Substitutions in an antibody Fv modelled against a MoaD/ThiS family protein

The antibody covers a largely helical surface of its target, a MoaD/ThiS family protein, along with adjoining strands and loops. Nonpolar and charged side chains both lie within this footprint.

Target sequence: MKVKIKGVLHLKELIGNERELDIPENLKIGELLSCFLPQLKDLNSPMRILINGQSINFLNGMETLLKEGDEITFLPFATGG

Starting heavy-chain and light-chain variable domains: VH: QVQLVQSGAEVKKPGSSVKVSCKASGGTLRNYFISWVRQAPGQGLEWMGWILPKLGIINYAQKFQGRVIITADESSNTAYMELNSLKSEDTAVYYCAKGPEFTSDWDSDTDYYILDIWGQGTMVTVSS VL: DIVLTQTPLSLPVSLGDQASISCRSSQSLVLSSGNTYLHWYLQKPGQSPKLLIYKASNRFSGVPDRFSGSGSGTDFTLKISRVEAEDLGVYFCSQDLDPLEITFGAGTKLELK

A model of the two together, with the target as the first chain:
Amino acid sequence: MKVKIKGVLHLKELIGNERELDIPENLKIGELLSCFLPQLKDLNSPMRILINGQSINFLNGMETLLKEGDEITFLPFATGG
Amino acid sequence: QVQLVQSGAEVKKPGSSVKVSCKASGGTLRNYFISWVRQAPGQGLEWMGWILPKLGIINYAQKFQGRVIITADESSNTAYMELNSLKSEDTAVYYCAKGPEFTSDWDSDTDYYILDIWGQGTMVTVSS
Amino acid sequence: DIVLTQTPLSLPVSLGDQASISCRSSQSLVLSSGNTYLHWYLQKPGQSPKLLIYKASNRFSGVPDRFSGSGSGTDFTLKISRVEAEDLGVYFCSQDLDPLEITFGAGTKLELK
Repeated sequence: MKVKIKGVLHLKELIGNERELDIPENLKIGELLSCFLPQLKDLNSPMRILINGQSINFLNGMETLLKEGDEITFLPFATGG
Repeated sequence: QVQLVQSGAEVKKPGSSVKVSCKASGGTLRNYFISWVRQAPGQGLEWMGWILPKLGIINYAQKFQGRVIITADESSNTAYMELNSLKSEDTAVYYCAKGPEFTSDWDSDTDYYILDIWGQGTMVTVSS
Repeated sequence: DIVLTQTPLSLPVSLGDQASISCRSSQSLVLSSGNTYLHWYLQKPGQSPKLLIYKASNRFSGVPDRFSGSGSGTDFTLKISRVEAEDLGVYFCSQDLDPLEITFGAGTKLELK
């Protein structure tokens, strides 16, 4: 199945503006990160992960299952001022 | 320690396909990212893609998208790379290589693409 | 794609010389954690490539301490303090900062004068 990943602001340099991935059905967002974007663990600032505009914190977190056509957006968190 | 043994050299005609095998011993292929890398005579290294059989995840370098098929057969502990529509510029040695064992935990280390074990290489010659 | 530029492409040496090989990246390979996505491989004549240095400065198991890696950001260096005959071959840098498009430098051939 196909999904899109997108980095916003400085995360565009790591993730790209928009990239399409071909992944198995029922892949979890945590598994996608571990296999395709493991370098995100080396960022010392928090980021938000949105699936179709909704934070994974309002879904199942890292256990959230991905679906055909999902758009996954990575946003930096503003830290202090 | 895992060892990777590849199939023998092949001579192919333009327009045909080749399928190179990479058999693992000393460990289960399922748990590793297996990369394919080629080297044309006198040239540098060129990454083609990887497979993680455990999750059924495959990624291809953009240059090879649409011509390369990477698969794995867990019952024979063997990965395969098939390159279609061969041209003379596809003449190269083809290597399989692996990184450290994959864990399913997001919080684990992620050095999976550092290629610590390489197969012996398979020469594929494409000539008319 | 992240482009890696190696210099020199050919490095003639005498045994016992110090050797220095450069790899420059088109973008930084170091993240804020300090983790570095630059690795070095050696391909001896007639052999498969072998991992030499990972994460810019860590010697892989069995690699002699005459090999050292250094650098940060976009500029990386591999040094050999005293070249031995078994060190001859082609040295490649590689990046996996983008695991969707892994790239190699063109290689530096270390050869006898």

All structures and binding effects described here come from computation, and none has been measured. Numbering runs sequentially along each chain rather than by an antibody convention. Antibody residues are labelled heavy-chain or light-chain, and unlabelled residues belong to the target. Each trial is compared with the template, meaning the best design up to that point.

Trial 1. Light-chain L100E, in CDR-L3, is predicted to destabilize the complex. The leucine rests against R19, L21 and F36. Glutamate forms a salt bridge with R19 and still touches F36, but it loses L21, and light-chain D98 gives up its own bridge to R19. The likely cost is a charge on a mostly nonpolar patch, with one ion pair merely replacing another. Leucine stays.

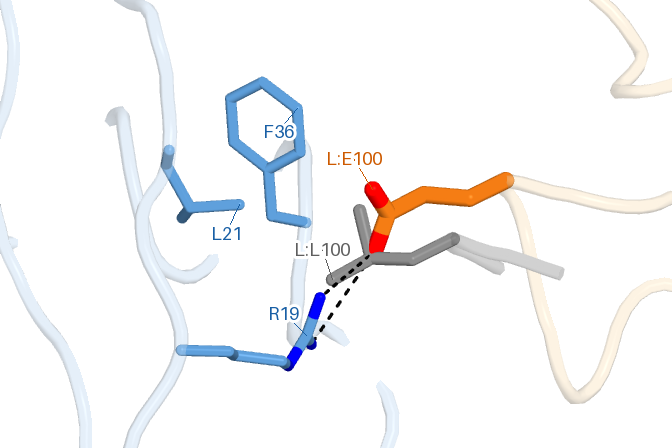
Light-chain L100E beside R19, L21 and F36, with the old side chain gray, the new one orange and target residues blue. Only one of the repeated predictions is pictured each time, with dashes for its possible hydrogen bonds; the text counts only contacts that most of the models share.

Trial 2. Heavy-chain N59S and light-chain L31D together are predicted to be severely damaging. In the template, heavy-chain N59 of CDR-H2 only grazes F36, while light-chain L31 of CDR-L1 lies against Q39 and D42. The variant cannot be placed reliably on the target, so its contacts are unknown. Repulsion between the new aspartate and D42 is plausible, but the substitutions are not tested separately. Both are discarded.

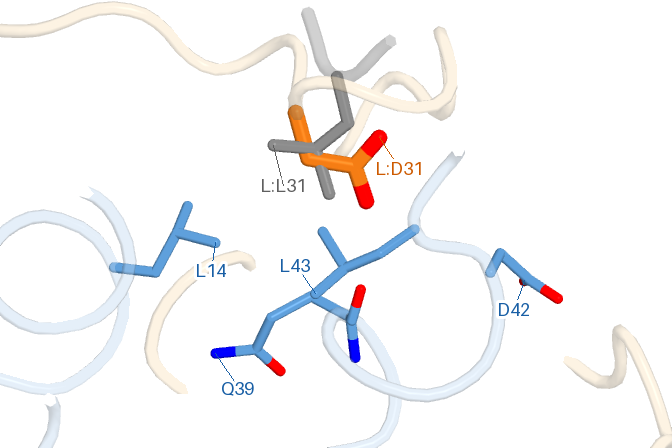
Light-chain L31D, shown with target residues L14, Q39, D42 and L43.

Trial 3. Heavy-chain D109E, in CDR-H3, is predicted to be tolerated, with little change either way. Aspartate and glutamate both make only marginal contact with K41, so the longer acid gains no salt bridge to the lysine. The template is unchanged.

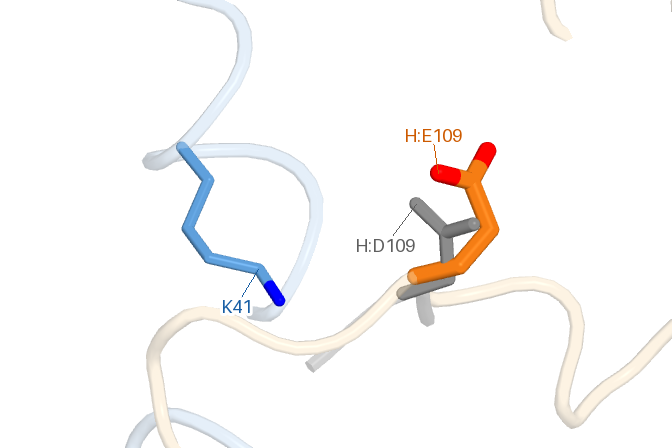
Heavy-chain D109E near K41 of the target.

Trial 4. With heavy-chain T103D and light-chain S32P, the modelled interaction gets stronger. Heavy-chain position 103, in CDR-H3, has no persistent target contact with either residue. In CDR-L1, the serine hydrogen-bonds to D42 and N44, whereas proline gives up those bonds and leans against L43. Light-chain S33 also loses one of its bonds to the D42 backbone. Nonpolar contact and a stiffer loop may outweigh these losses, although the aspartate could contribute indirectly. Both substitutions enter the template.

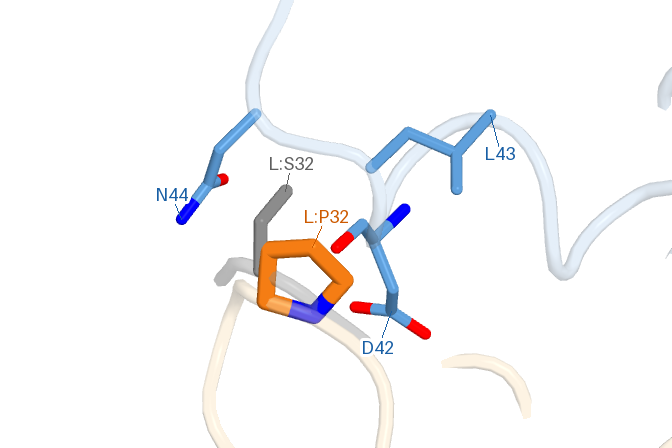
Light-chain S32P alongside D42, L43 and N44.

Trial 5. Light-chain P32N is predicted to be damaging. Asparagine keeps contact with L43 and adds hydrogen bonds involving D42, L43 and N44, yet these do not compensate for removing proline. Exposed hydrogen bonds often earn little because water can make them too, and proline's hold on the loop conformation may be worth more. Proline is retained.

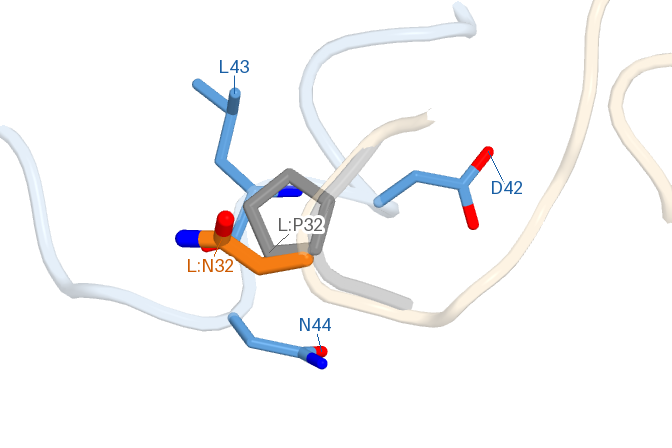
Light-chain P32N with target residues D42, L43 and N44.

Trial 6. Combining heavy-chain W50V with light-chain L97V is predicted to destabilize the complex greatly. Heavy-chain W50, in CDR-H2, lies against F36, and valine makes no lasting contact in its place. Light-chain L97, in CDR-L3, touches L14 and hydrogen-bonds to Q39 through its backbone, while its replacement only brushes Q39. Light-chain L100 also loses L21. The smaller side chains probably leave gaps, though the loss cannot be apportioned between them. Neither is kept.

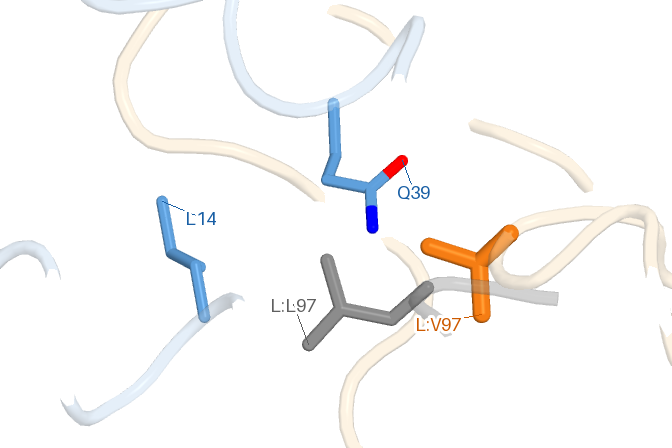
Light-chain L97V near L14 and Q39.

Trial 7. Heavy-chain Y112L, in CDR-H3, makes the modelled interaction weaker. Tyrosine scarcely reaches S34, whereas leucine settles against P38. This apparent gain in contact does not explain the result, and tyrosine remains.

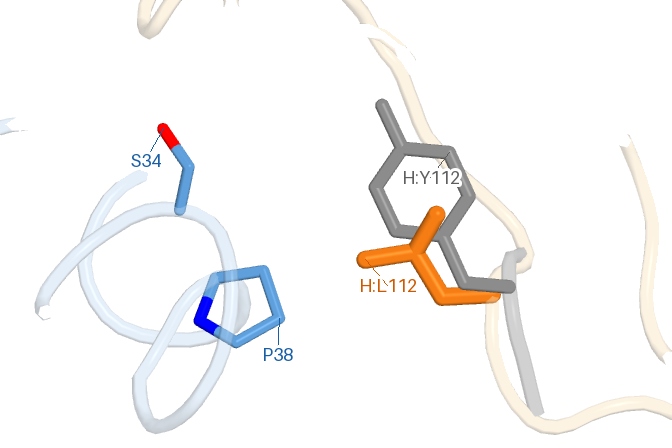
Heavy-chain Y112L, drawn with S34 and P38.

Trial 8. Light-chain L100W is predicted to be advantageous. Tryptophan preserves leucine's contacts with R19, L21 and F36, extends to I5 and L37, and hydrogen-bonds to the I15 backbone. Heavy-chain W50, L55 and N59 also gain contacts. The salt bridge from light-chain D98 to R19 disappears, as it does with glutamate, so its loss need not be decisive. Taken together, the variants suggest a roomy nonpolar site that suits a large ring with a hydrogen-bond donor. Tryptophan joins the template.

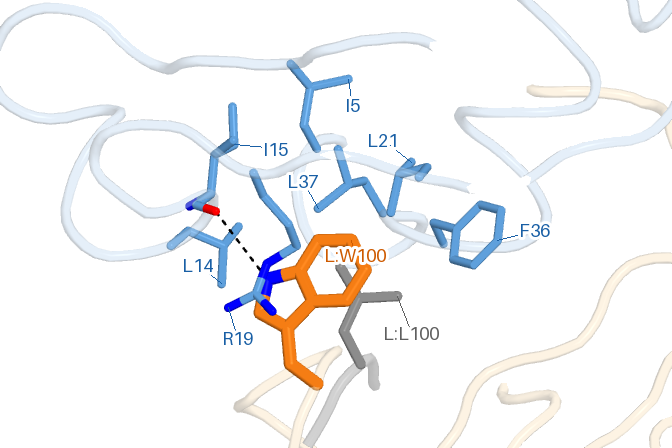
Light-chain L100W among I5, L14, I15, R19, L21, F36 and L37.

Trial 9. Heavy-chain D109E, now on the updated template, again leaves predicted binding essentially unchanged. Either acid remains at the fringe of K41, suggesting that the extra length is of no use here. Aspartate stays.

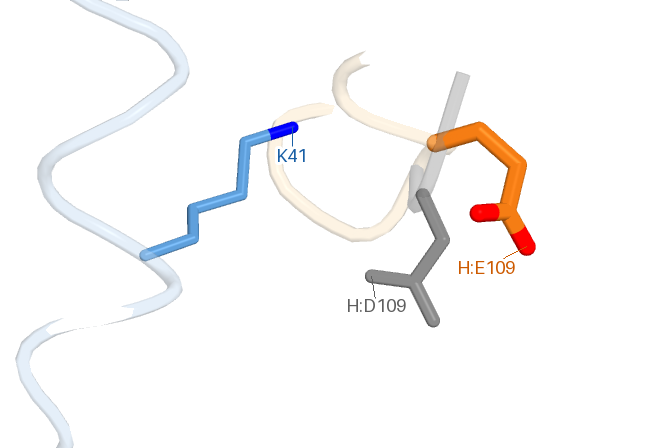
Heavy-chain D109E and the target's K41.

Trial 10. Heavy-chain I57V, in CDR-H2, is predicted to stabilize the complex. Both side chains meet P24, L27, C35 and F36, so the contacts offer no clear explanation. Valine may fit the same nonpolar patch with less crowding. It is carried forward.

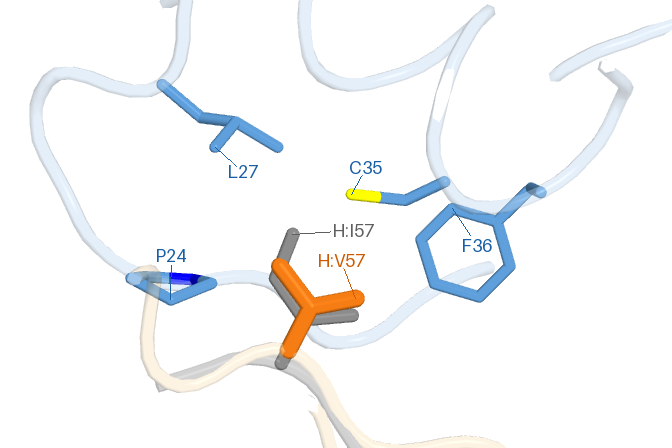
Heavy-chain I57V against P24, L27, C35 and F36.

Trial 11. After light-chain S33D, in CDR-L1, the modelled interaction gets much weaker. Serine hydrogen-bonds to D42, and the two residues are also bonded backbone to backbone. Aspartate loses these bonds and brings a negative charge close to that of D42, while light-chain L31 loses its contact with the same residue. Replacing a hydrogen-bond donor with a repelling carboxylate probably accounts for the damage. The template keeps serine.

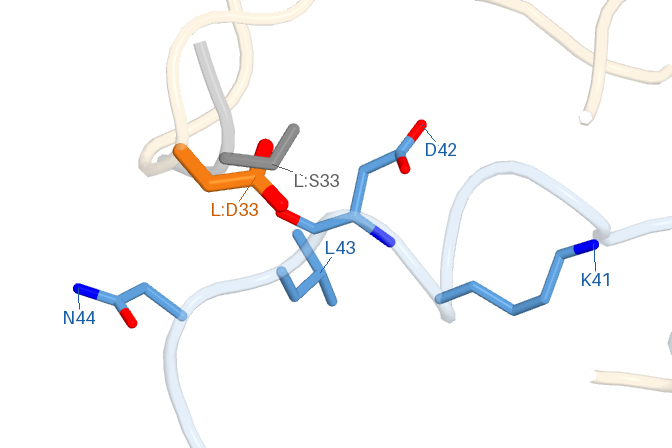
Light-chain S33D beside K41, D42, L43 and N44.

Trial 12. Heavy-chain T110A, in CDR-H3, is predicted to be neutral. Threonine has only a glancing contact with K41, and alanine lies against P38. The threonine hydroxyl appears dispensable, but the exchange offers no clear benefit and is not adopted.

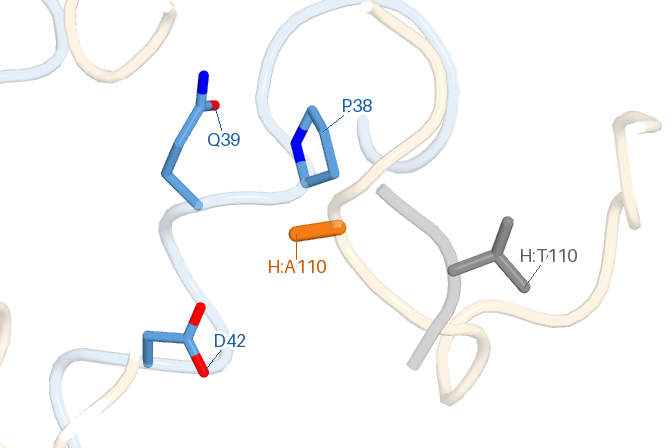
Heavy-chain T110A near P38, Q39 and D42, with the old binder superimposed on the new pose.

Trial 13. The pair heavy-chain W106Q and light-chain Y37N is predicted to be highly damaging. Heavy-chain W106, in CDR-H3, spreads across L33, S34, L40, K41 and M62. Light-chain Y37, in CDR-L1, touches Q39 and hydrogen-bonds to D42. No dependable binding arrangement emerges for the variant. Smaller amides would presumably lack both the tryptophan's broad surface and the tyrosine's reach, but either loss could dominate. Both aromatic residues are retained.

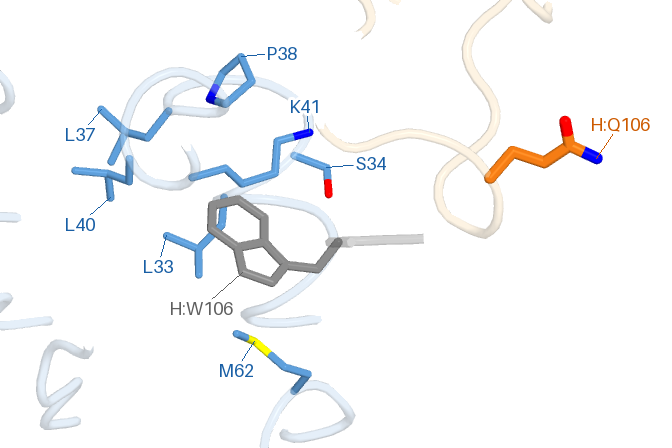
Heavy-chain W106Q with L33, S34, L37, P38, L40, K41 and M62, the variant overlaid on the earlier design's pose.

Trial 14. Heavy-chain F33R and L52V are jointly predicted to be advantageous. In CDR-H1, phenylalanine rests on C35, whereas arginine hydrogen-bonds to that residue's backbone. In CDR-H2, valine makes a firmer contact with C35 than leucine does. New hydrogen bonds also link the heavy-chain S104 backbone to S34, and heavy-chain Y113 to the F36 backbone. The pair may divide the work, with valine covering C35 and arginine satisfying its backbone, but neither can be credited alone. Both pass into the template.

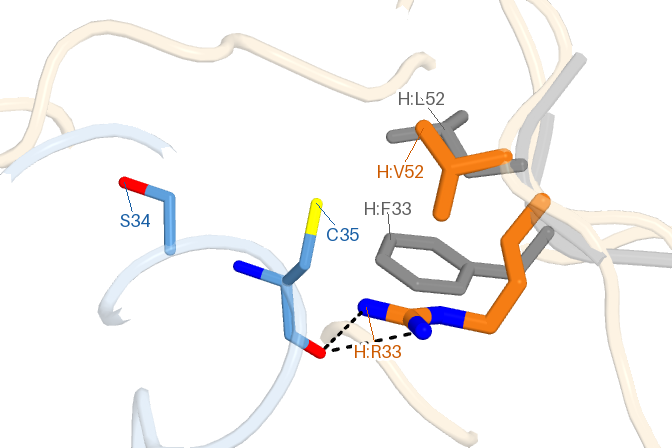
Heavy-chain F33R and L52V next to S34 and C35.

Trial 15. On this template, heavy-chain Y112L is predicted to be tolerated, with no clear gain or loss. Tyrosine has no sustained target contact, leucine just skims P38, and light-chain P99 loses contact with L14. The different outcome in trial 7 suggests that the effect depends on the surrounding residues. Tyrosine stays.

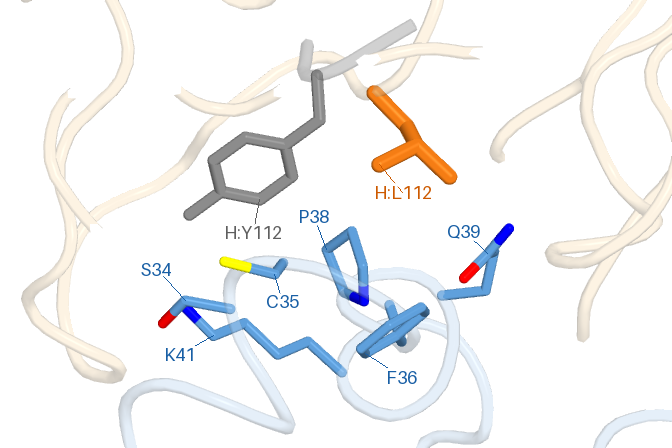
Heavy-chain Y112L, shown with S34, C35, F36, P38, Q39 and K41.

The best design overall is the template from trial 14, carrying heavy-chain F33R, L52V, I57V and T103D with light-chain S32P and L100W. Its interface is modelled with confidence, and it is predicted to bind much more strongly than the starting antibody.

Final sequences: VH: QVQLVQSGAEVKKPGSSVKVSCKASGGTLRNYRISWVRQAPGQGLEWMGWIVPKLGVINYAQKFQGRVIITADESSNTAYMELNSLKSEDTAVYYCAKGPEFDSDWDSDTDYYILDIWGQGTMVTVSS VL: DIVLTQTPLSLPVSLGDQASISCRSSQSLVLPSGNTYLHWYLQKPGQSPKLLIYKASNRFSGVPDRFSGSGSGTDFTLKISRVEAEDLGVYFCSQDLDPWEITFGAGTKLELK

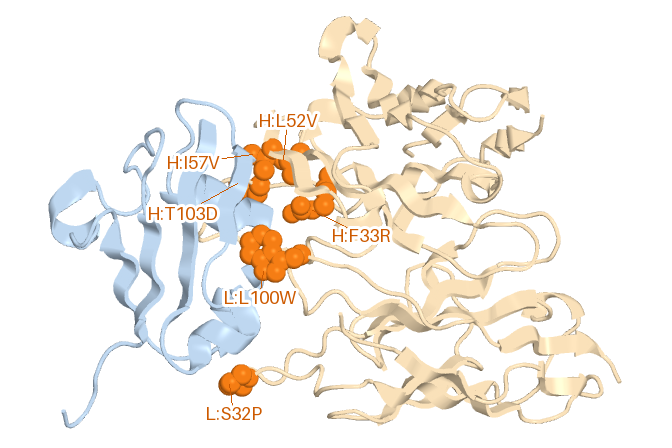
The whole final complex, with the target pale blue, the binder pale orange and side chains that differ from the start as orange spheres.

The predictions favor a binder that covers the target's nonpolar patches closely. Light-chain position 100 does best with tryptophan, reaching I5, L21, F36 and L37, while heavy-chain position 57 prefers the smaller valine. Heavy-chain W50 and W106 and light-chain Y37 and L97 appear worth preserving, although they are tested only in pairs. Around C35, the favored combination is heavy-chain arginine at 33 and valine at 52.

At D42, the predictions favor neutral hydrogen-bond donors, particularly light-chain S33, supported by light-chain N35 and Y37. Beside them, light-chain L31 and P32 supply nonpolar contact with L43. Heavy-chain positions 109 and 110 appear permissive toward the modest changes tried. The changes to avoid are an acid next to D42, glutamate at light-chain position 100, exchanging light-chain P32 for extra hydrogen bonds, and shrinking several large contact residues at once.